Client: What stands out at this site on CutA, the divalent-cation tolerance protein from Aliikangiella?

Consultant: A tryptophan, on a face rich in acidic side chains. The structures and effects we discuss come from a prediction model, and real binding may differ.

Client: Here is the target: MSHSESSDYKLCLTTVDNKSVAKEIALSLVQQKLVACVNVCSNLTSFYQWEGEIVEDREFLLLMKTSSLKIDELSAKLAEVHPYEVPEFIVLPIESGSQEYLDWISRSLE

And the starting antibody Fv: VH: EVQLVESGGGLVQPGGSLRLSCAASGFTVGDRNMVWVRQAPGKGLEWVAFIKVGSDETYYADTMKGRFTISRDNSKNTLYLQMNSLRAEDTAVYYCTREFGRGDDPAVWGQGTLVTVSS VL: DIQMTQSPSSLSASVGDRVTITCSASSSIIVYYWYQQKPGKSPKPWIYRNDNLASGVPSRFSGSGSGTDFTLTISSLQPEDFATYYCQHFNNKSRTFGQGTKVEIK

Predicted complex (target, then binder):
Amino acid sequence: MSHSESSDYKLCLTTVDNKSVAKEIALSLVQQKLVACVNVCSNLTSFYQWEGEIVEDREFLLLMKTSSLKIDELSAKLAEVHPYEVPEFIVLPIESGSQEYLDWISRSLE
Amino acid sequence: EVQLVESGGGLVQPGGSLRLSCAASGFTVGDRNMVWVRQAPGKGLEWVAFIKVGSDETYYADTMKGRFTISRDNSKNTLYLQMNSLRAEDTAVYYCTREFGRGDDPAVWGQGTLVTVSS
Amino acid sequence: DIQMTQSPSSLSASVGDRVTITCSASSSIIVYYWYQQKPGKSPKPWIYRNDNLASGVPSRFSGSGSGTDFTLTISSLQPEDFATYYCQHFNNKSRTFGQGTKVEIK
């Protein structure tokens, strides 16, 4: 596995509570080349504090693979379209990956 | 249990000023996006202003920009709309709203307060 | 700002009819909402985040659509459904309502 240039790539996370919204966000981000791909993970059970109570909720996790060059634009787009008052947007560095896959991410964003 | 109650409406002359209040109960007004929406007699809904959770960042419909100011006082759990330089076309019922939250947490609307701008 | 245009502006229908209300956005949107309002009353949340029925809304109501065109459908109109329906979109800077569709009893 290649270690070079992996710091240029990011795994980003957001969640929403509606399948059609998750799908439309994913399609929009890929179409605009803000991400190379989005994995939509269903059947999440989320627990969090809300209005003084612990809430159990069903959500969809969007795993977004992109480059560091796209992060500011991706963040702005999610803030625009995400239905939550305080949307999750977490950015993780990709420590390493196969060179062929990382190259594919770069080409997909061109 | 969650309620919004608007007050401060009334008759005002063109060019005058009025401050609307919205008392919230059952939630903390500073923890949510809050919106003013108006409805002229026989007309549709028109947003006026909103204030974001946390940062007090504010946004206005273009037709109100510069004349209206949204604010809130968390110690009184109250949202405000300061309206200046009022015009006849500002005549409307003004609603205070809390937007949908996460999950099935519904939007909440007050009963509205009538503002009449007439000479 | 995104403009929301509803069609029709009014309609007259009988109990049992299938009713379709259309909302068109001036550009593509992802998230939208519907409200019901009866005369002299505040708007009520009706459909949220595209296709979720608000609490207490009967299953004869549905929301669908994507891109710029969205519909609210009532499969079999009931007496309590005569009201004005508004579509709404919002983003991080603005809120926009359609002009409303009044559903009247024939």
């Amino acid at each position: 596995m290649s270690h070079s240039e992996s710091s240029d790539y990011k795994l980003c996370l957001t969640t929403v509570d509606n399948k059609s919204v998750a799908k439309e966000i994913a399609l929009s981000l890929v179409q605009q080349k803000l991400v190379a791909c989005v994995n939509v993970c269903s059947n999440l059970t989320s627990f969090y504090q809300w209005e003084g109570e612990i809430v159990e909720d069903r959500e969809f996790l969007l795993l977004m693979k992109t480059s560091s060059l796209k992060i500011d634009e991706l963040s702005a787009k999610l803030a625009e379209v995400h239905p939550y008052e305080v949307p999750e947007f977490i950015v993780l560095p990709i420590e390493s990956g196969s060179q062929e896959y990382l190259d594919w991410i770069s080409r997909s964003l061109e | 249990e969650v309620q919004l109650v608007e007050s401060g409406g009334g008759l005002v002359q063109p060019g005058g000023s009025l401050r609307l209040s919205c008392a919230a109960s059952g939630f903390t007004v500073g923890d949510r996006n809050m919106v003013w929406v108006r409805q002229a007699p026989g007309k549709g809904l028109e947003w006026v202003a909103f204030i974001k959770v946390g940062s007090d960042e504010t946004y206005y419909a273009d037709t109100m920009k510069g004349r209206f100011t949204i604010s809130r006082d968390n110690s009184k759990n109250t949202l405000y709309l300061q309206m200046n330089s009022l015009r006849a076309e500002d005549t409307a019922v003004y609603y205070c709203t809390r937007e949908f939250g996460r999950g099935d947490d519904p939007a909440v609307w007050g009963q509205g307060t009538l503002v009449t701008v007439s000479s | 700002d995104i403009q929301m245009t509803q069609s029709p502006s009014s309609l007259s229908a009988s109990v049992g009819d299938r009713v379709t209300i259309t909302c068109s956005a001036s550009s593509s949107i992802i998230v939208y909402y519907w409200y019901q309002q009866k005369p002299g009353k505040s708007p009520k949340p009706w459909i949220y985040r595209n296709d979720n029925l608000a609490s207490g809304v009967p299953s004869r109501f549905s929301g669908s659509g994507s891109g710029t065109d969205f519909t609210l459908t009532i499969s079999s109109l009931q007496p309590e459904d005569f009201a004005t329906y508004y579509c709404q979109h919002f983003n991080n800077k603005s809120r926009t309502f359609g002009q409303g569709t009044k559903v009247e009893i024939k």

Consultant: Numbering runs sequentially along each chain. I call antibody residues heavy or light; all others, like that tryptophan, Trp50, are the target's. Each design is compared with the baseline, the best so far.

Client: Light Asn92 rests against Ala79 and Glu80. Does light N92D weaken the interaction?

Consultant: No, the predicted interaction is essentially unaffected, so the baseline stays. Aspartate keeps the same contacts, probably because its shape is so similar.

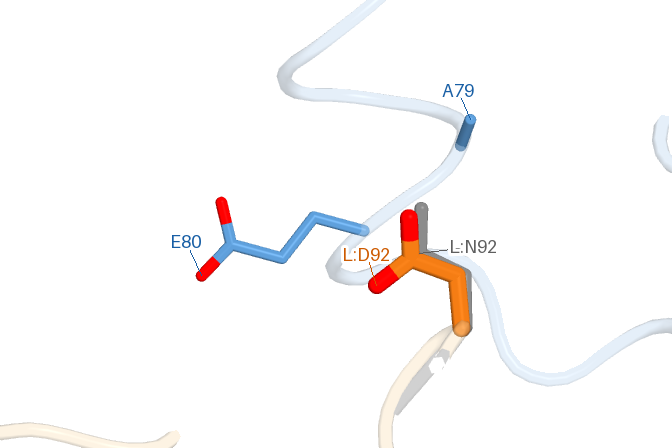
Light N92D beside Ala79 and Glu80, with the old side chain gray, the new orange and target residues blue. Only one of the repeated predictions is pictured each time, with dashes for its possible hydrogen bonds; a bond that most other predictions lack is treated as absent in the text.

Client: Take heavy V53I and R102K with light N50T and N92H. Heavy Val53 touches Glu85, heavy Arg102 lies against Tyr48, Trp50 and Tyr84 while pairing with Glu59, and light Asn50 hydrogen-bonds to Ser20. Help, hindrance or neither?

Consultant: A large predicted hindrance. Lysine keeps the Glu59 salt bridge but loses Trp50, perhaps for lack of arginine's flat end. Threonine loses Ser20 and histidine loses Ala79, so blame may be shared.

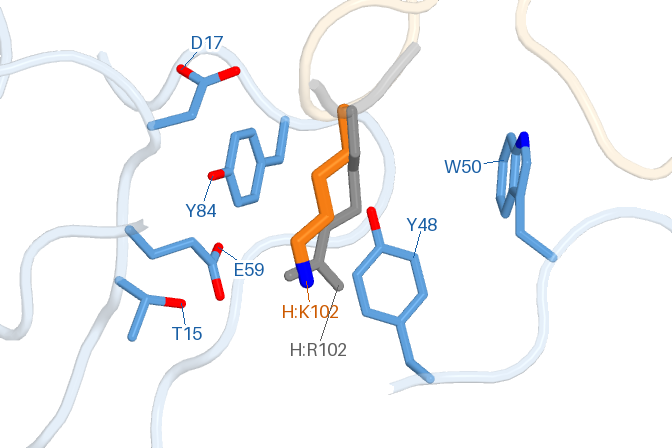
Heavy R102K with Tyr48, Trp50, Glu59 and Tyr84.

Client: How does heavy F100M with light V31G, Y33N and N92K stack up? Light Val31 contacts Val21 and Pro83, while the two aromatics only graze the target.

Consultant: Behind the baseline, as modelled. Lysine gains a backbone hydrogen bond with Glu80, but light positions 31 and 33 lose contact, plausibly leaving a hydrophobic patch less covered.

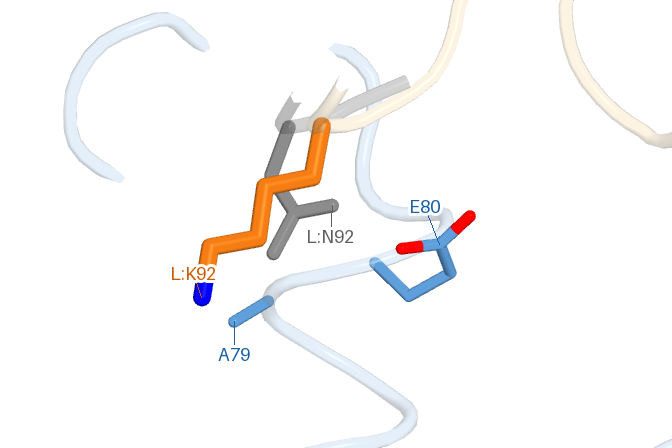
Light N92K with Ala79 and Glu80.

Client: Would you expect heavy R32N, G101V and D105I with light I30Y to help? Heavy Arg32 touches Trp50 and pairs with Glu51 and Glu85, heavy Asp105 hydrogen-bonds to Trp50, and light Ile30 meets Glu24, Ile25 and Val81.

Consultant: No, it should hinder engagement greatly. The model cannot place this antibody reliably, so I can't describe new contacts or single out a cause.

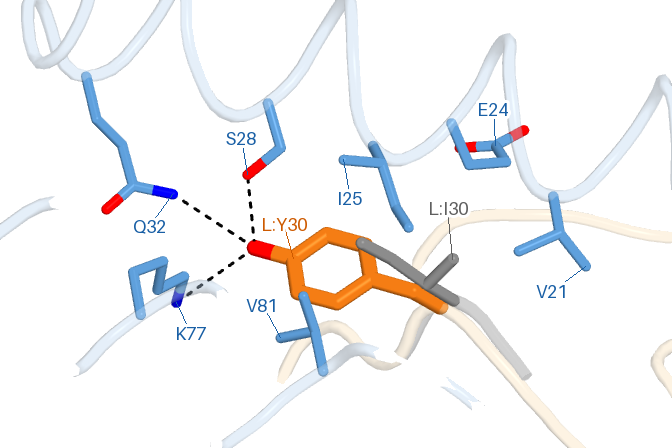
Light I30Y with Glu24, Ile25 and Val81.

Client: Does heavy R32S alone, replacing the arginine that bridges Glu51 and Glu85, sacrifice binding strength?

Consultant: Yes, predicted strength falls sharply. Serine merely brushes Glu85, and heavy Arg102 loses Trp50 too. This acidic spot seems to need a long, positive side chain.

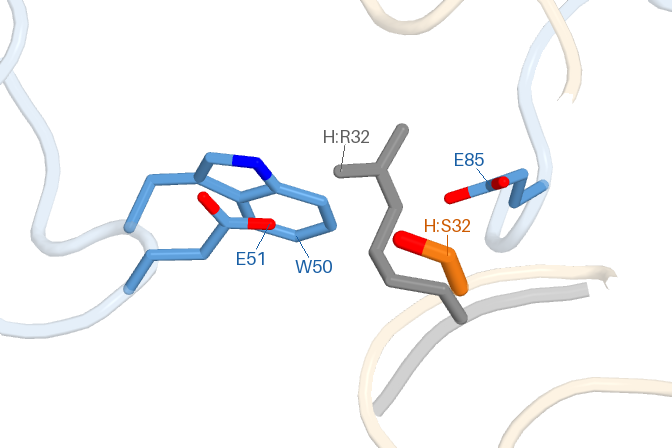
Heavy R32S with Trp50, Glu51 and Glu85.

Client: Heavy Asp104 has no stable target contact. Does heavy D104K weaken the interaction?

Consultant: No, the predicted interaction tightens, and this becomes the baseline. Lysine makes no stable contact either, so contacts don't explain it. Reversing the charge may suit the acidic surface from a distance.

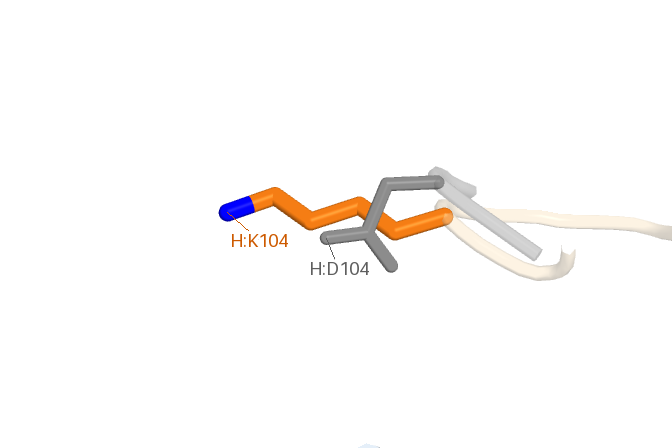
Heavy D104K, with no target residue close enough to draw.

Client: Your verdict on heavy R32P, at the arginine beside Trp50, Glu51 and Glu85?

Consultant: A predicted hindrance. Proline loses those contacts, and neighbouring heavy Asn33 lets go of Glu85. As with serine, the missing salt bridges are the likely cost.

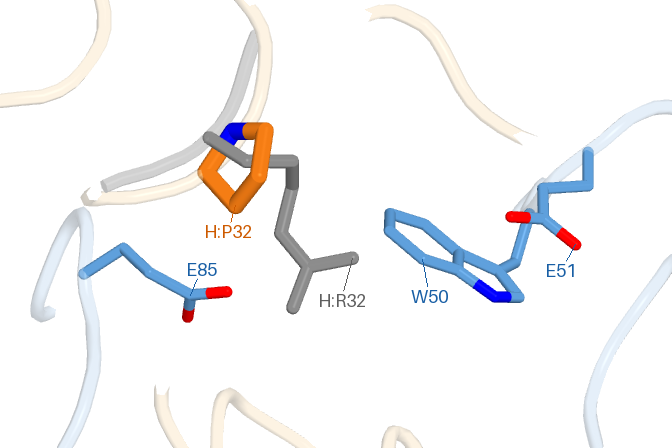
Heavy R32P with Trp50, Glu51 and Glu85.

Client: How does heavy T28V and R102Y with light D51E and N92Q compare? Heavy Arg102 holds the aromatics and Glu59, and light Asp51 hydrogen-bonds to Asn18.

Consultant: Far behind the baseline in the prediction. Tyrosine keeps the aromatic packing and bonds to Val86's backbone, but cannot form the Glu59 salt bridge. That may matter, though glutamine also loosens contact with Ala79 and Glu80.

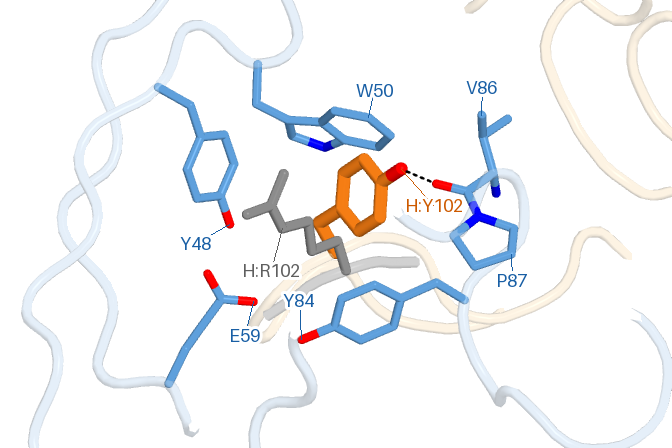
Heavy R102Y with Tyr48, Trp50, Glu59, Tyr84 and Val86.

Client: Light Asn52 only skims Asn18. Should light N52S help engagement?

Consultant: Yes, it should help, and it joins heavy D104K in the baseline. Serine hydrogen-bonds to Asn18, and light Arg49 settles against that residue too. The shorter side chain probably fits more closely.

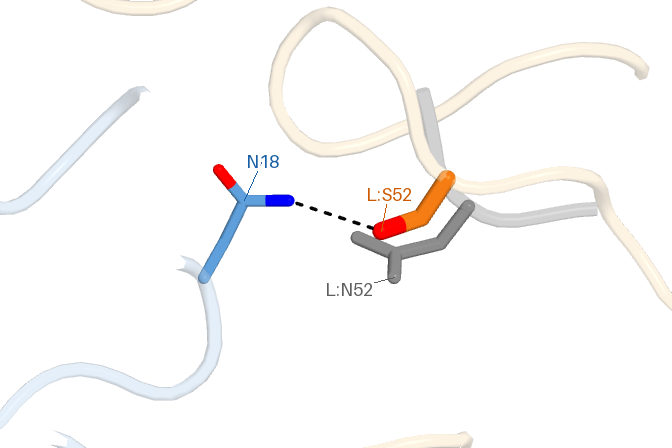
Light N52S with Asn18.

Client: Do heavy F27M and N33F with light N50Y and N92L sacrifice strength? Heavy Asn33 has a backbone hydrogen bond to Glu85, and light Asn50 bonds to Ser20.

Consultant: Yes, a great deal of predicted strength. Phenylalanine still touches Glu85, and tyrosine spreads over Ser20, Val21 and Glu24, but both hydrogen bonds disappear. Bulk seems a poor replacement, although neither substitution is isolated.

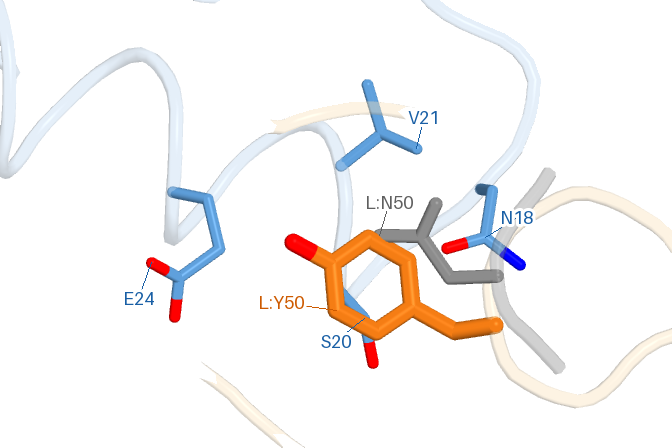
Light N50Y with Ser20, Val21 and Glu24.

Client: Do heavy F27G and G101R with light D51S and N91F weaken the interaction? Heavy Gly101 grazes Asp17, Trp50 and Glu85, light Asp51 bonds to Asn18, and light Asn91 touches Glu80.

Consultant: Yes, the modelled interaction weakens greatly. Both light positions keep their partners. The new arginine lies against Trp50 while heavy Arg102 and Asp105 lose it, suggesting crowding as one possible cause.

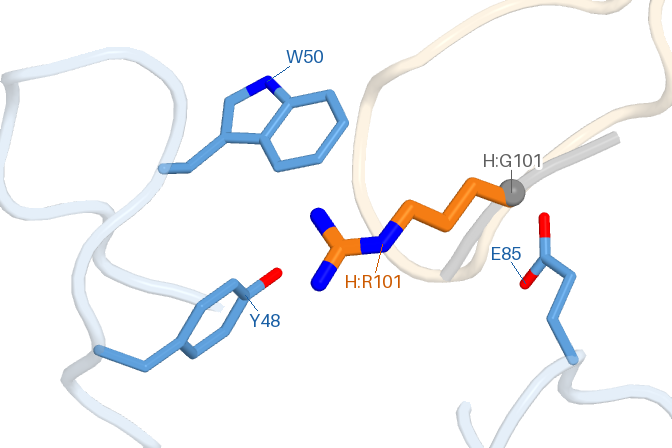
Heavy G101R with Tyr48, Trp50 and Glu85.

Client: Your verdict on heavy F27Q, R32P and R102G with light F90L? The arginines pair with Glu51, Glu85 and Glu59, while the phenylalanines skim Glu51 and Pro83.

Consultant: A large hindrance, as computed. Those salt bridges vanish, and glycine offers the aromatic cluster nothing. Losing both arginines is the likeliest explanation.

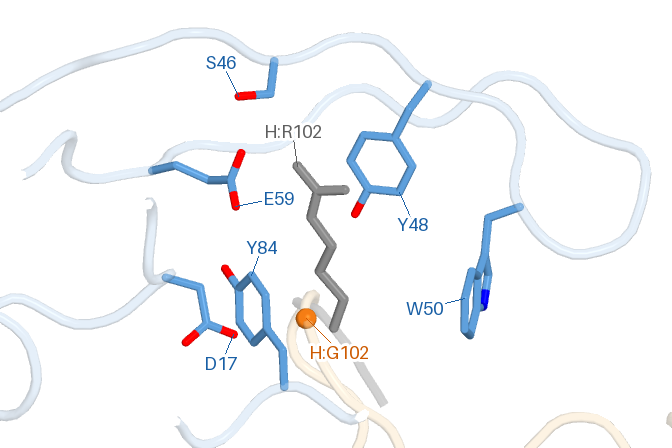
Heavy R102G with Tyr48, Trp50, Glu59 and Tyr84.

Client: Light Asp51 hydrogen-bonds to Asn18. Where does light D51A stand?

Consultant: Behind the baseline on predicted binding. Alanine cannot make that bond, and light Arg49 and Asn50 also lose theirs to Asn18 and Ser20. A polar side chain here appears to support the whole loop.

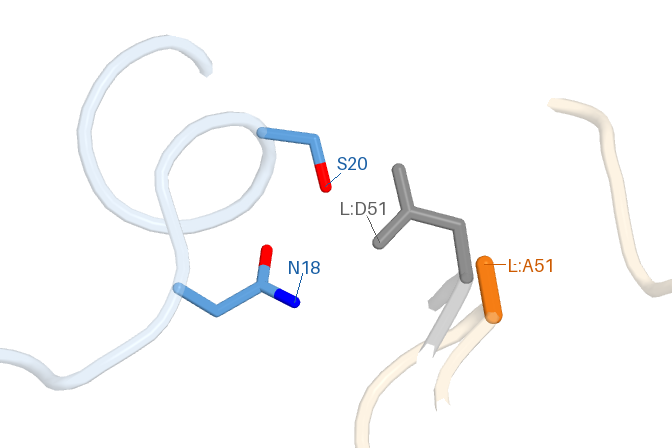
Light D51A with Asn18 and Ser20.

Client: Heavy Val29 makes no lasting target contact. Would you expect heavy V29F to help?

Consultant: No, predicted engagement seems unaffected, and the baseline stays. Phenylalanine makes no lasting contact either. Heavy Thr28 gains hydrogen bonds to Glu51, without evident benefit.

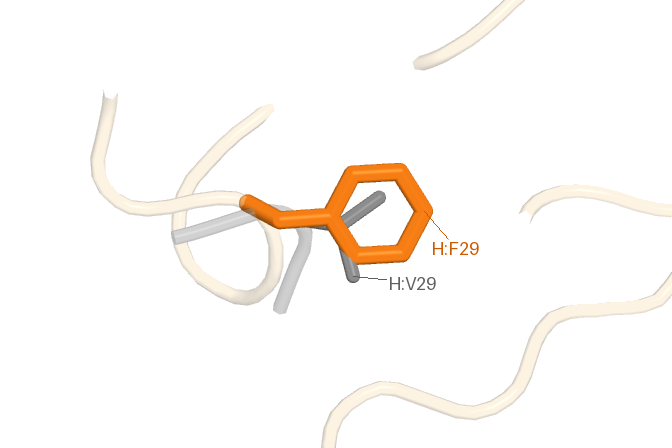
Heavy V29F, with no target residue close enough to draw.

Client: Does heavy V29F combined with heavy V53H, heavy D56S and light F90W sacrifice strength? Heavy Val53 rests on Glu85, light Phe90 skims Pro83, and the others lack stable contacts.

Consultant: No, predicted strength improves, and all four enter the baseline. Histidine hydrogen-bonds to Glu85's backbone, tryptophan covers His82 and Pro83, and serine removes a negative charge. Heavy Thr28 again bonds to Glu51, while heavy Arg32 gives it up. V29F was neutral alone, so the others probably contribute, but I can't divide the credit.

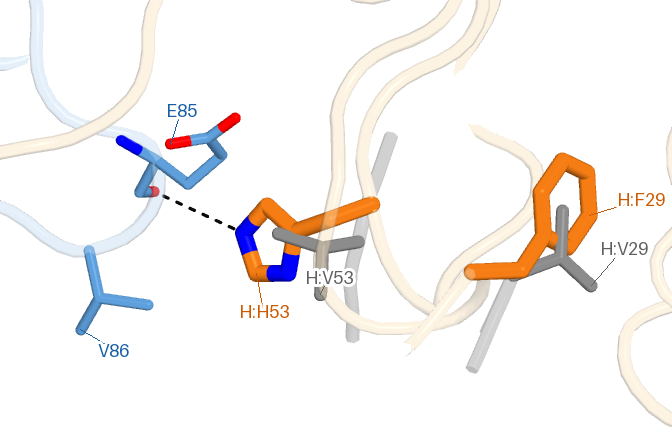
Heavy V53H and V29F with Glu85 and Val86.

Client: Do heavy R32Y, N33Y and F100N with light R49L weaken the interaction? Heavy Arg32 and Asn33 hold Glu85, and light Arg49 pairs with Asp17 while touching Asn18, Val21 and Pro83.

Consultant: Yes, severely, in the prediction. The tyrosines and leucine keep much of the packing, but the salt bridges to Glu85 and Asp17 go, as does heavy Arg102's to Glu59. Packing apparently cannot replace charge pairing here.

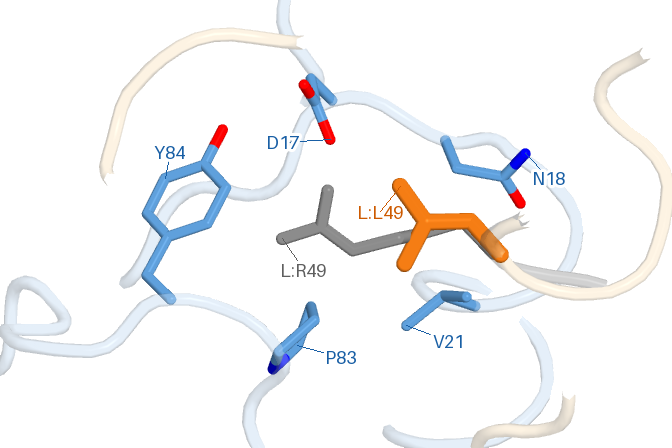
Light R49L with Asp17, Asn18, Val21 and Pro83.

Client: Help, hindrance or neither for heavy F27L and N33K with light I30E and Y33D? Heavy Asn33 bonds to Glu85, and light Ile30 lies against Glu24, Ile25, Ser28 and Val81.

Consultant: A predicted hindrance. Glutamate gains a Ser28 hydrogen bond and a Lys77 salt bridge, but puts charge beside hydrophobic residues and Glu24. Heavy positions 33 and 53 also lose their bonds to Glu85. Either could outweigh the gains.

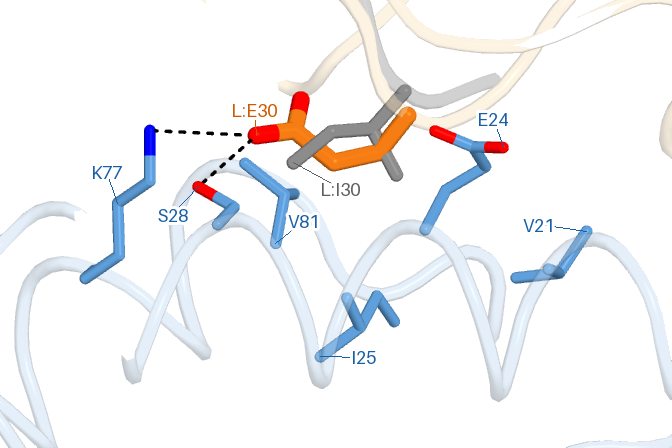
Light I30E with Glu24, Ile25, Ser28, Lys77 and Val81.

Client: Which design is best overall?

Consultant: The one carrying heavy V29F, V53H, D56S and D104K with light N52S and F90W. Its predicted binding is far better than the start's, with a confidently modelled interface: VH: EVQLVESGGGLVQPGGSLRLSCAASGFTFGDRNMVWVRQAPGKGLEWVAFIKHGSSETYYADTMKGRFTISRDNSKNTLYLQMNSLRAEDTAVYYCTREFGRGKDPAVWGQGTLVTVSS VL: DIQMTQSPSSLSASVGDRVTITCSASSSIIVYYWYQQKPGKSPKPWIYRNDSLASGVPSRFSGSGSGTDFTLTISSLQPEDFATYYCQHWNNKSRTFGQGTKVEIK

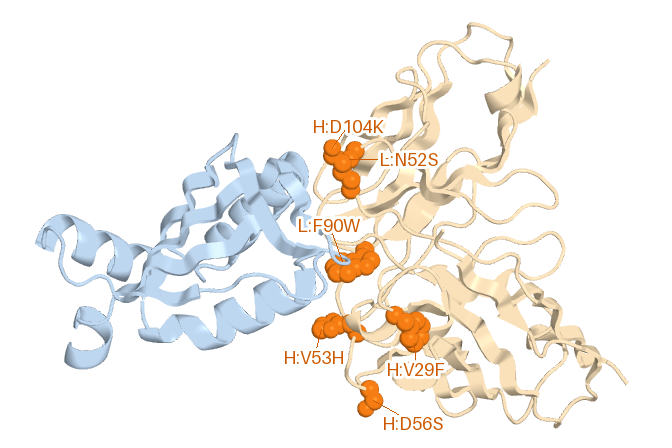
The final complex, target pale blue and binder pale orange, with changed side chains as orange spheres.

Client: So what does this target want?

Consultant: The predictions favor arginine at heavy 32 for Glu85 and Trp50. Less directly, since they changed only alongside other substitutions, they favor arginine at heavy 102 for Glu59 and the aromatics, and at light 49 for Asp17. Small polar residues at light 50 to 52 suit Asn18 and Ser20, while heavy Asn33 and His53 hydrogen-bond to Glu85. Hydrophobic residues at light 30, 31 and 90 cover Val21, Ile25, Val81 and Pro83, and lysine beats aspartate at heavy 104. The predictions argue against removing those arginines, trading hydrogen bonds for bulk, or crowding Trp50.